The target was the flagellar protein FliT from Burkholderiaceae.

Target sequence: MHPIDNDRQLAFAADARAALKELYLVSGAAAQLGASGLQVQDMQWQAIERAVRNASAVLRVRDGSGASDGSGASNGSESEAMKSLQRLSMLCDELLGRRAMGHVCPSTIWRDLARAGRDAYEQIDA

Starting nanobody, numbered sequentially along the chain: DVQLVESGGGLVQPGGSLRLSCAASESSFWIIFMAWYRQGPGEQRELVAVIDHLGIPNYADSVKGRFTISRDNAKNMVYLLMSNLRPEDTAVYYCNRNGEDPWGQGTQVTVSS

Predicted complex (target, then binder):
Amino acid sequence: MHPIDNDRQLAFAADARAALKELYLVSGAAAQLGASGLQVQDMQWQAIERAVRNASAVLRVRDGSGASDGSGASNGSESEAMKSLQRLSMLCDELLGRRAMGHVCPSTIWRDLARAGRDAYEQIDA
Amino acid sequence: DVQLVESGGGLVQPGGSLRLSCAASESSFWIIFMAWYRQGPGEQRELVAVIDHLGIPNYADSVKGRFTISRDNAKNMVYLLMSNLRPEDTAVYYCNRNGEDPWGQGTQVTVSS
Repeated sequence: MHPIDNDRQLAFAADARAALKELYLVSGAAAQLGASGLQVQDMQWQAIERAVRNASAVLRVRDGSGASDGSGASNGSESEAMKSLQRLSMLCDELLGRRAMGHVCPSTIWRDLARAGRDAYEQIDA
Repeated sequence: DVQLVESGGGLVQPGGSLRLSCAASESSFWIIFMAWYRQGPGEQRELVAVIDHLGIPNYADSVKGRFTISRDNAKNMVYLLMSNLRPEDTAVYYCNRNGEDPWGQGTQVTVSS
């Protein structure tokens, strides 16, 4: 029975808007580089990987590890932030996986990431 | 939305220098990834340089060593310092964050003797 240890970890990982902001910032320049066929630097890949790990933790807490309470009453904009976070995280995770296997990261995935980031910007600026 | 206005273009001789400016309308400049693109006559737009929120730049091979992108978050400005200009650098230069619409009017750079 260790609810106190989890409360602090969940509080730090529970803010979907903060996780979305981090992921948006680290992935945006990379998306433009990749969509143009230019190399994404190792430091940018590392930042993306860290942001994806954080996003996954936030998504797991909100959707599956505890009570999914669909209440969202005070968090209507947070629910949209969760959707944006999920989409950005999925695209970044696919790119990370392809990179890890030495596979080509197609420009179409990079362009999808850039578009998803533009759509997510509205959730961050709100 | 953020509005982006390019300026600083002009006519310059080969080997010359020019500094382009991109003014952003929002005080939330730090969350905008900024890039310079250019479009030459009869060509498609191409990425020239990008700068992320940490100020880390990346460049197209064609301009490495000659162009420098920088940002001033306090003034909501992004700059492109172009040195050792060549006739093939002649283009309309645009700043943009995602490589998609909307695009500004751009600023014309003409390198000619």

All structures and binding outcomes here came from computer prediction, and none was measured experimentally.

The first variant, Ile31Thr with His53Tyr, was predicted to bind about as well as the starting nanobody. Position 31, in CDR1, made no lasting contact with either side chain. In CDR2, His53 had rested against the target's Leu25, and the larger tyrosine also reached Val26. Elsewhere, the binder's Phe29 gained the target's Tyr121 while its Phe33 lost the target's Tyr24, so gains and losses may have cancelled. The starting design remained the running best.

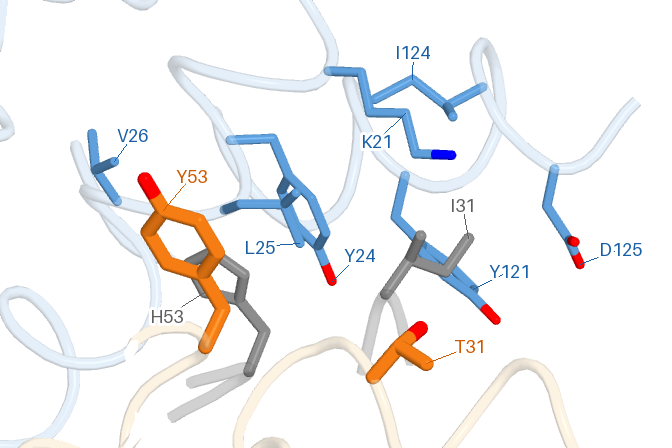
His53Tyr and Ile31Thr near the target's Leu25, Val26 and Tyr121, with old side chains gray, new ones orange and target residues blue. Each close-up shows one of several predicted models, with close polar atoms joined by dashes; only those that persist from model to model count as bonds in the text.

Trp30Ile and Phe33Leu, both in CDR1, gave a variant predicted to bind better. Trp30 had found no stable partner, whereas Ile30 lay against the target's Tyr24, Leu25 and Tyr121. Phe33 had covered the target's Tyr24, Gly28 and Ala29; leucine met Ala29 and Gln32. The pose shifted, bringing the binder's Ile32 onto Gly28 and Ala29 and letting its Asp52 hydrogen-bond to the target's Gln44, although framework Tyr37 lost its bond to Gln32. Smaller aliphatic side chains probably seated the loop better on this helix. The pair became the running best.

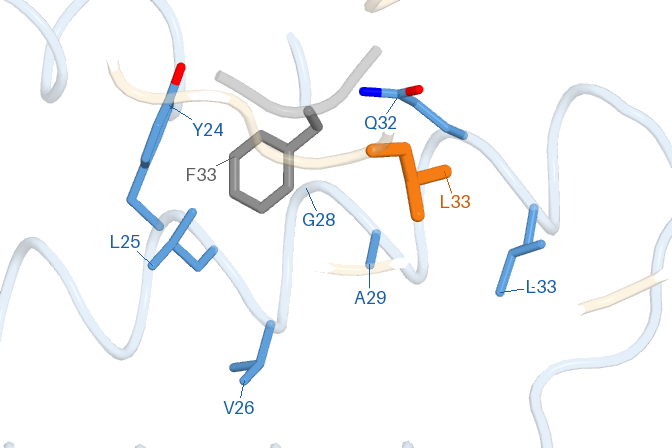
Phe33Leu beside the target's Tyr24, Gly28, Ala29 and Gln32.

With Phe29Tyr and Leu33Lys, predicted binding was far worse. The binder's Phe29 had only grazed the target's Tyr121, while its Leu33 had sat against Ala29 and Gln32. The variant could not be placed reliably on the target. Burying a charged lysine was a plausible cause, though this pair did not separate the mutations.

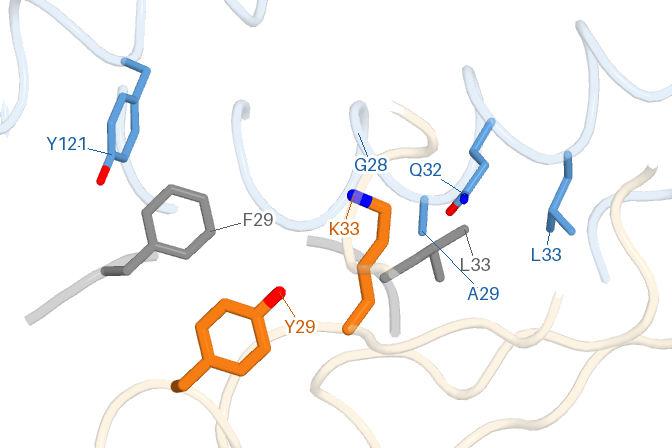
Leu33Lys and Phe29Tyr with the target's Ala29, Gln32 and Tyr121.

Leu33His with Tyr59Asn left predicted binding essentially unchanged, and neither was kept. Histidine retained the target's Ala29 and exchanged Gln32 for Gly28, while the binder's Ile32 lost Gly28 and Ala29 and its Tyr37 regained the hydrogen bond to Gln32. Position 59, in CDR2, merely brushed the target's Leu38 either way. Position 33 apparently tolerated a polar ring that is usually uncharged.

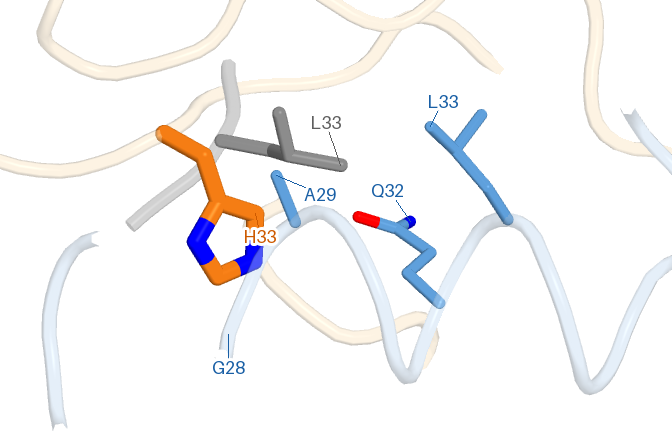
Leu33His facing the target's Gly28, Ala29, Gln32 and Leu33.

The variant carrying Ile30Trp and Asp52Tyr was predicted to bind much worse, and no dependable complex emerged. It replaced both the isoleucine lying against the target's Tyr24, Leu25 and Tyr121 and the aspartate bonded to Gln44. Either bulky ring might have been hard to accommodate.

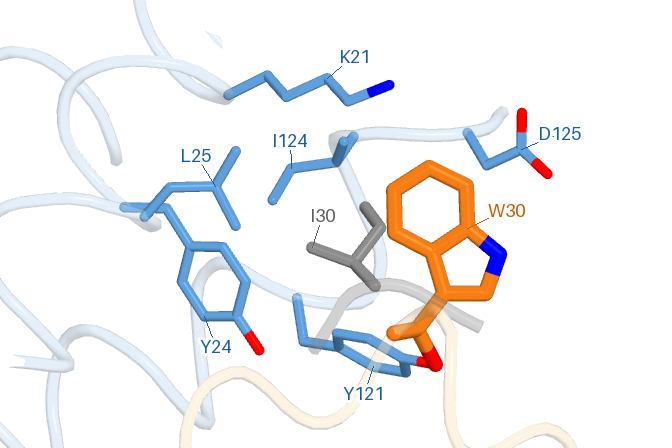
Ile30Trp near the target's Tyr24, Leu25 and Tyr121.

Asn58Gln, a lone mutation in CDR2, improved predicted binding. Asparagine had touched the target's Leu33 and hydrogen-bonded to the backbone of Gln39, in a target loop. Glutamine kept the bond but left that leucine, which the binder's own Leu33 now contacted. The extra methylene may have let the amide reach the loop while CDR1 settled more comfortably. This variant became the running best.

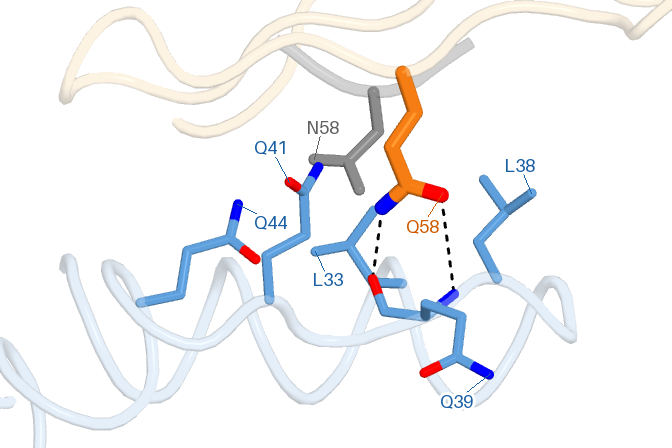
Asn58Gln among the target's Leu33, Gln39 and Gln41.

Combining His53Tyr with Gln58Asn produced far worse predicted binding. Tyr53 kept the target's Leu25 but lost Val26, which histidine had touched in this design. Asn58 gave up the Gln39 backbone, instead touching and hydrogen-bonding to the target's Gln41. Since Tyr53 had appeared in a neutral variant, the shortened residue 58 was the likelier cause.

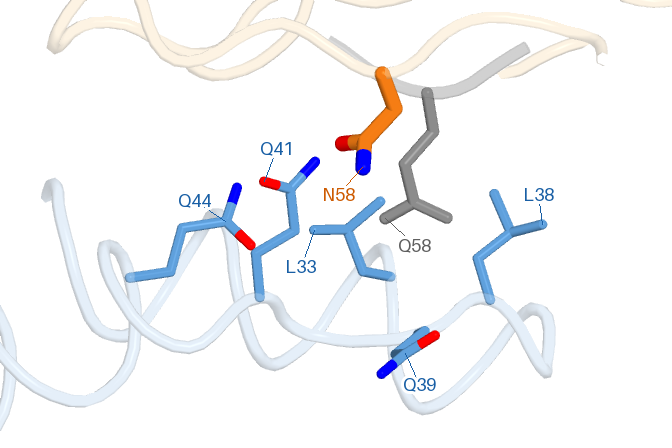
Gln58Asn with the target's Gln39, Gln41 and Gln44.

Gln58Asn with Asn98Asp was also predicted to bind much worse. Here Asn58 preserved the Gln39 backbone bond and added the target's Leu33 and a hydrogen bond to Gln41. In CDR3, Asn98 had lacked a steady partner, and aspartate only skimmed the target's Gln32. The interface looked richer, so the contacts did not explain the loss.

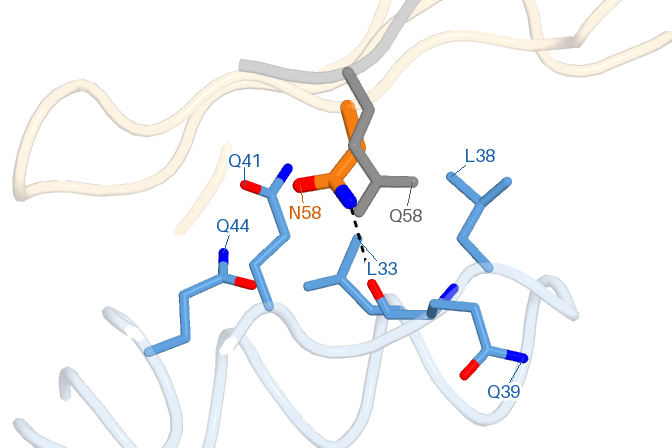
Gln58Asn alongside the target's Leu33, Gln39 and Gln41.

On its own, Ile32Val made predicted binding worse. Valine kept isoleucine's contacts with the target's Tyr24, Gly28 and Ala29 and added Leu25. However, the binder's Leu33 parted from the target's Leu33, and its Pro57 lost a backbone hydrogen bond to Gln41. Glycine and alanine leave a shallow hollow on a helix, and isoleucine's additional carbon may have filled it in a way that better positioned both loops.

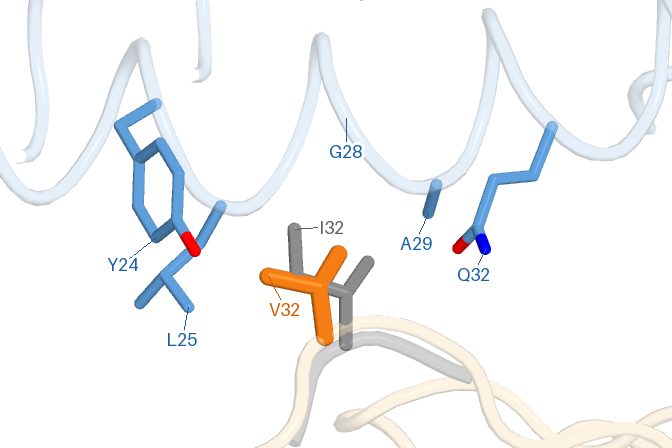
Ile32Val over the target's Tyr24, Leu25, Gly28 and Ala29.

Leu33Lys alone was predicted to bind far worse, with no trustworthy docked arrangement. Leucine had fitted against the target's Ala29, Gln32 and Leu33, a largely nonpolar patch with no acidic partner for lysine. Given that histidine had been tolerated, the likely problem was lysine's charge or length. This mutation was also enough to account for the earlier loss alongside Phe29Tyr.

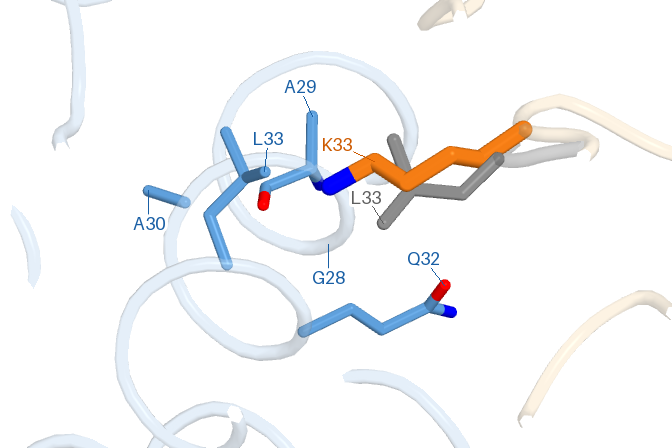
Leu33Lys, overlaid on the earlier design's pose, near the target's Ala29, Gln32 and Leu33.

For Ile30Leu with Gln58Asn, the prediction was worse binding. Ile30 had engaged the target's Tyr24, Leu25 and Tyr121, but its isomer only glanced off Tyr121, hinting that branching mattered as well as hydrophobicity. Asn58 retained the Gln39 backbone bond, touched the target's Leu33 and bonded to Gln44. Either mutation could have contributed.

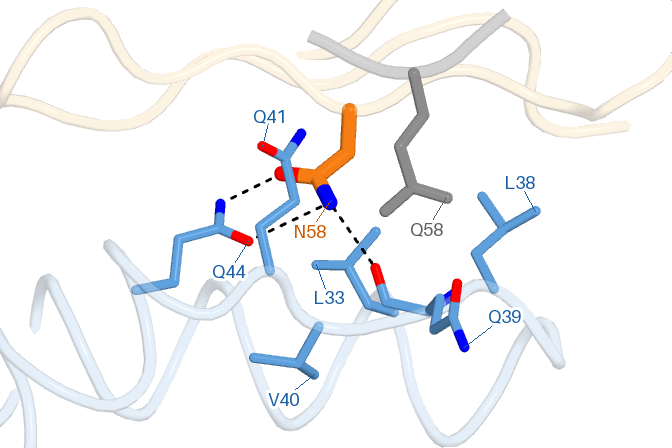
Gln58Asn near the target's Leu33, Gln39 and Gln44.

Phe29Tyr with His53Tyr was predicted to bind better. Tyr29, like phenylalanine, made only marginal contact with the target's Tyr121. Tyr53 stayed on the target's Leu25 without histidine's contact to Val26, and the binder's Ile30 lost Leu25. A larger ring might have covered that leucine more effectively, but Tyr53 had brought no gain in other combinations, and the contacts left the improvement unexplained. Both tyrosines entered the running best.

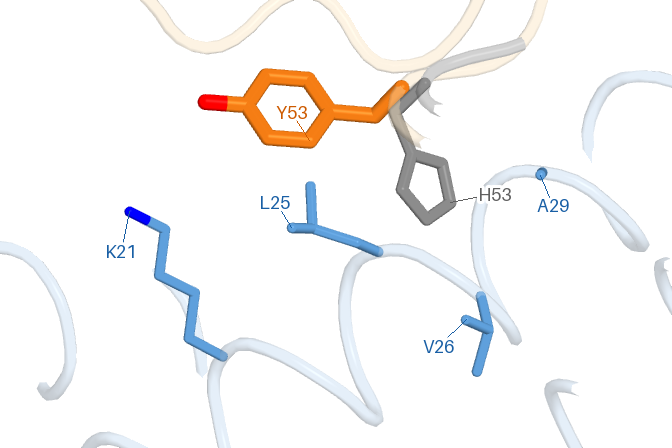
His53Tyr beside the target's Lys21, Leu25 and Val26.

Predicted binding became far worse with Ile32Arg and Ile56Val, and the position of the nanobody was uncertain. Ile32 had spanned the target's Tyr24, Gly28, Ala29 and Gln32, while Ile56, in CDR2, had leaned on Met43 and Gln44. A long, charged arginine probably suited the shallow helix surface poorly, and valine may also have weakened the CDR2 contact.

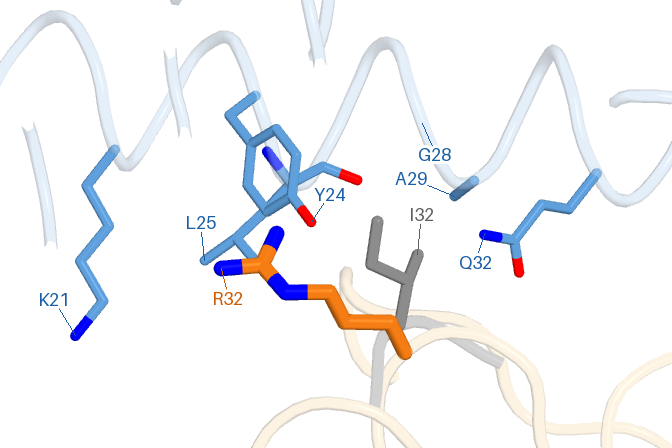
Ile32Arg, overlaid on the earlier design's pose, with the target's Tyr24, Gly28, Ala29 and Gln32.

Ile32Val together with Gln58Asn was predicted to bind much worse and yielded no convincing complex. Both side chains lost a carbon, one from the contact around the target's Gly28 and Ala29, the other from the contact with Gln39 and Gln41. Each shorter residue had already fared worse in a single-mutation comparison, so their effects probably compounded.

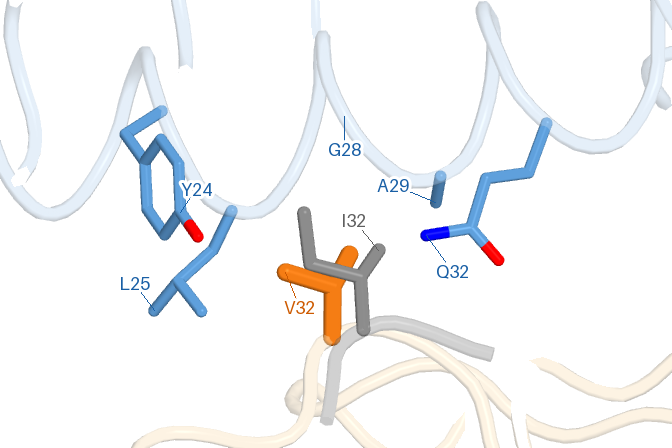
Ile32Val facing the target's Tyr24, Gly28, Ala29 and Gln32.

Gln58Asn and Asn98Asp, now applied to the design with both new tyrosines, again gave far worse predicted binding. Asn58 preserved glutamine's contacts with the target's Gln39 and Gln41 and added a hydrogen bond to Gln41. Residue 98 had no stable contact in either form, and the binder's Ile32 lost the target's Gln32. These small changes did not account for so large a drop.

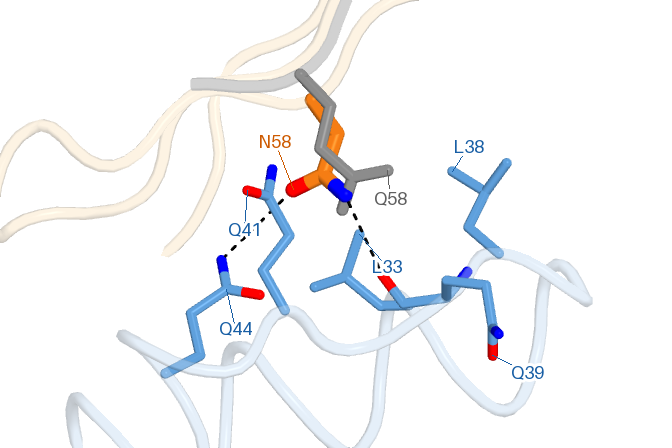
Gln58Asn by the target's Leu38, Gln39 and Gln41.

The CDR2 pair Pro57Ile and Gln58Asn was predicted to bind far worse. Ile57 kept proline's backbone bond to the target's Gln41, but Asn58 exchanged the Gln39 bond for one to Gln44. The pose moved, and despite new contacts from the binder's Tyr29, Leu33 and Tyr37, its Ile32 came off the target's Tyr24, Gly28 and Ala29. Losing proline's rigidity and glutamine's reach may have unseated CDR1.

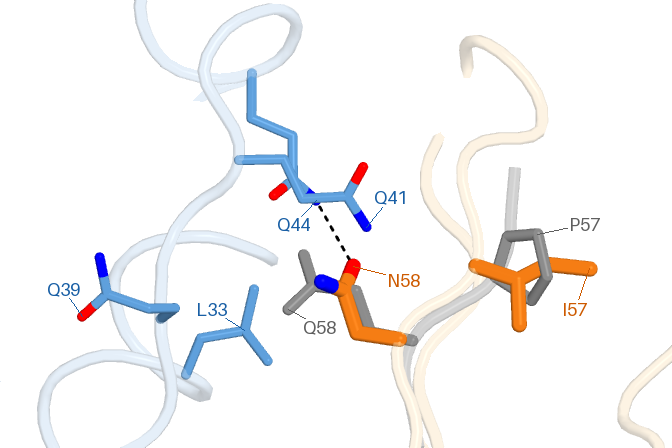
Gln58Asn and Pro57Ile near the target's Gln39, Gln41 and Gln44, with the old binder overlaid on the new pose.

Much worse binding was also predicted for Ile32Thr with Gln58Tyr, whose placement was too uncertain to interpret. Threonine put a smaller, polar group where isoleucine had covered the helix around the target's Gly28 and Ala29. Tyrosine replaced the amide bonded to the Gln39 backbone with a rigid ring. Either change could have disrupted the fit.

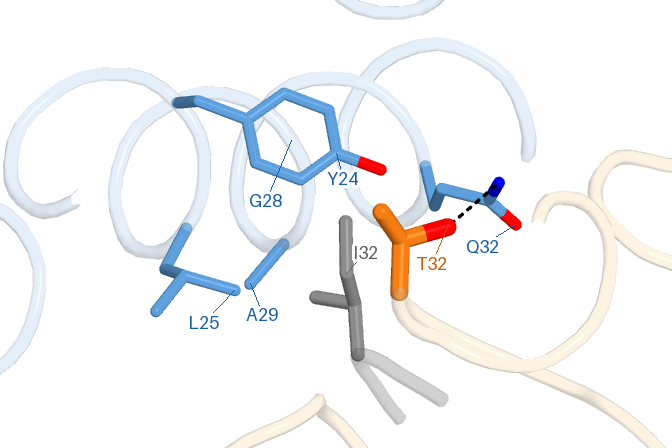
Ile32Thr near the target's Tyr24, Gly28, Ala29 and Gln32.

Ile31Val with Gln58Asn gave a variant predicted to bind far worse. Residue 31 still had no regular partner. Asn58 lost the Gln39 backbone bond, bonding to the target's Gln41 and touching its Leu33 instead. The binder's Ile30, Ile32 and Leu33 lost the target's Tyr121, Gln32 and Leu33, respectively, suggesting that shortening residue 58 could disturb CDR1 as well.

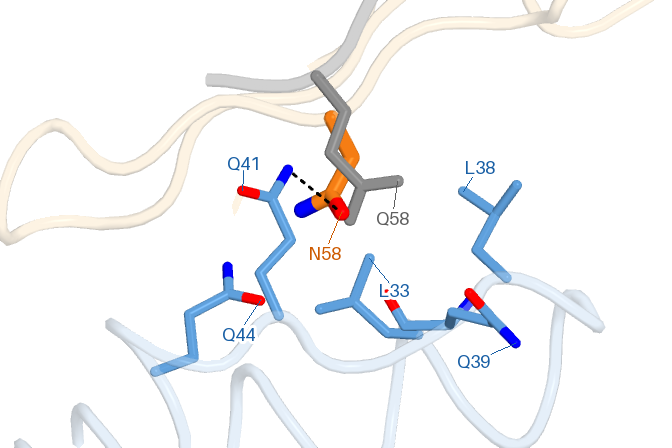
Gln58Asn amid the target's Leu33, Gln39 and Gln41.

The best design overall carried Phe29Tyr, Trp30Ile, Phe33Leu, His53Tyr and Asn58Gln. It was predicted to bind far better than the starting nanobody, with moderate confidence in the modelled interface.

Final sequence: DVQLVESGGGLVQPGGSLRLSCAASESSYIIILMAWYRQGPGEQRELVAVIDYLGIPQYADSVKGRFTISRDNAKNMVYLLMSNLRPEDTAVYYCNRNGEDPWGQGTQVTVSS

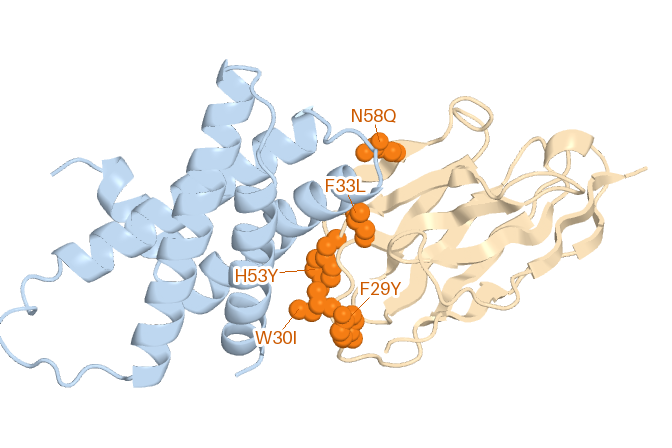
The final complex, with the target pale blue, the binder pale orange and side chains that differ from the start as orange spheres.

The predictions favored an interface carried by CDR1 and CDR2. In CDR1, they preferred Ile30 against the target's Tyr121, Ile32 across Tyr24, Gly28, Ala29 and Gln32, and an uncharged residue at 33, leucine or possibly histidine, near the target's Ala29. In CDR2, they favored glutamine at 58, reaching the backbone of the target's Gln39. The best design also retained Asp52 bonded to Gln44, Ile56 against Met43 and Pro57 with its backbone bonded to Gln41, although none was tested alone. Tyr53, on the target's Leu25, improved predicted binding only in the variant that also brought Tyr29.

The clearest things to avoid were lysine at 33, valine at 32 and asparagine at 58, the last even when it added hydrogen bonds. Charged or polar residues at 32 and bulky rings at 30, 52 or 58 also fared poorly, though only in combinations. Overall, the predictions favored well-fitted aliphatic side chains on the target's helix and an amide of the right length at its neighboring loop.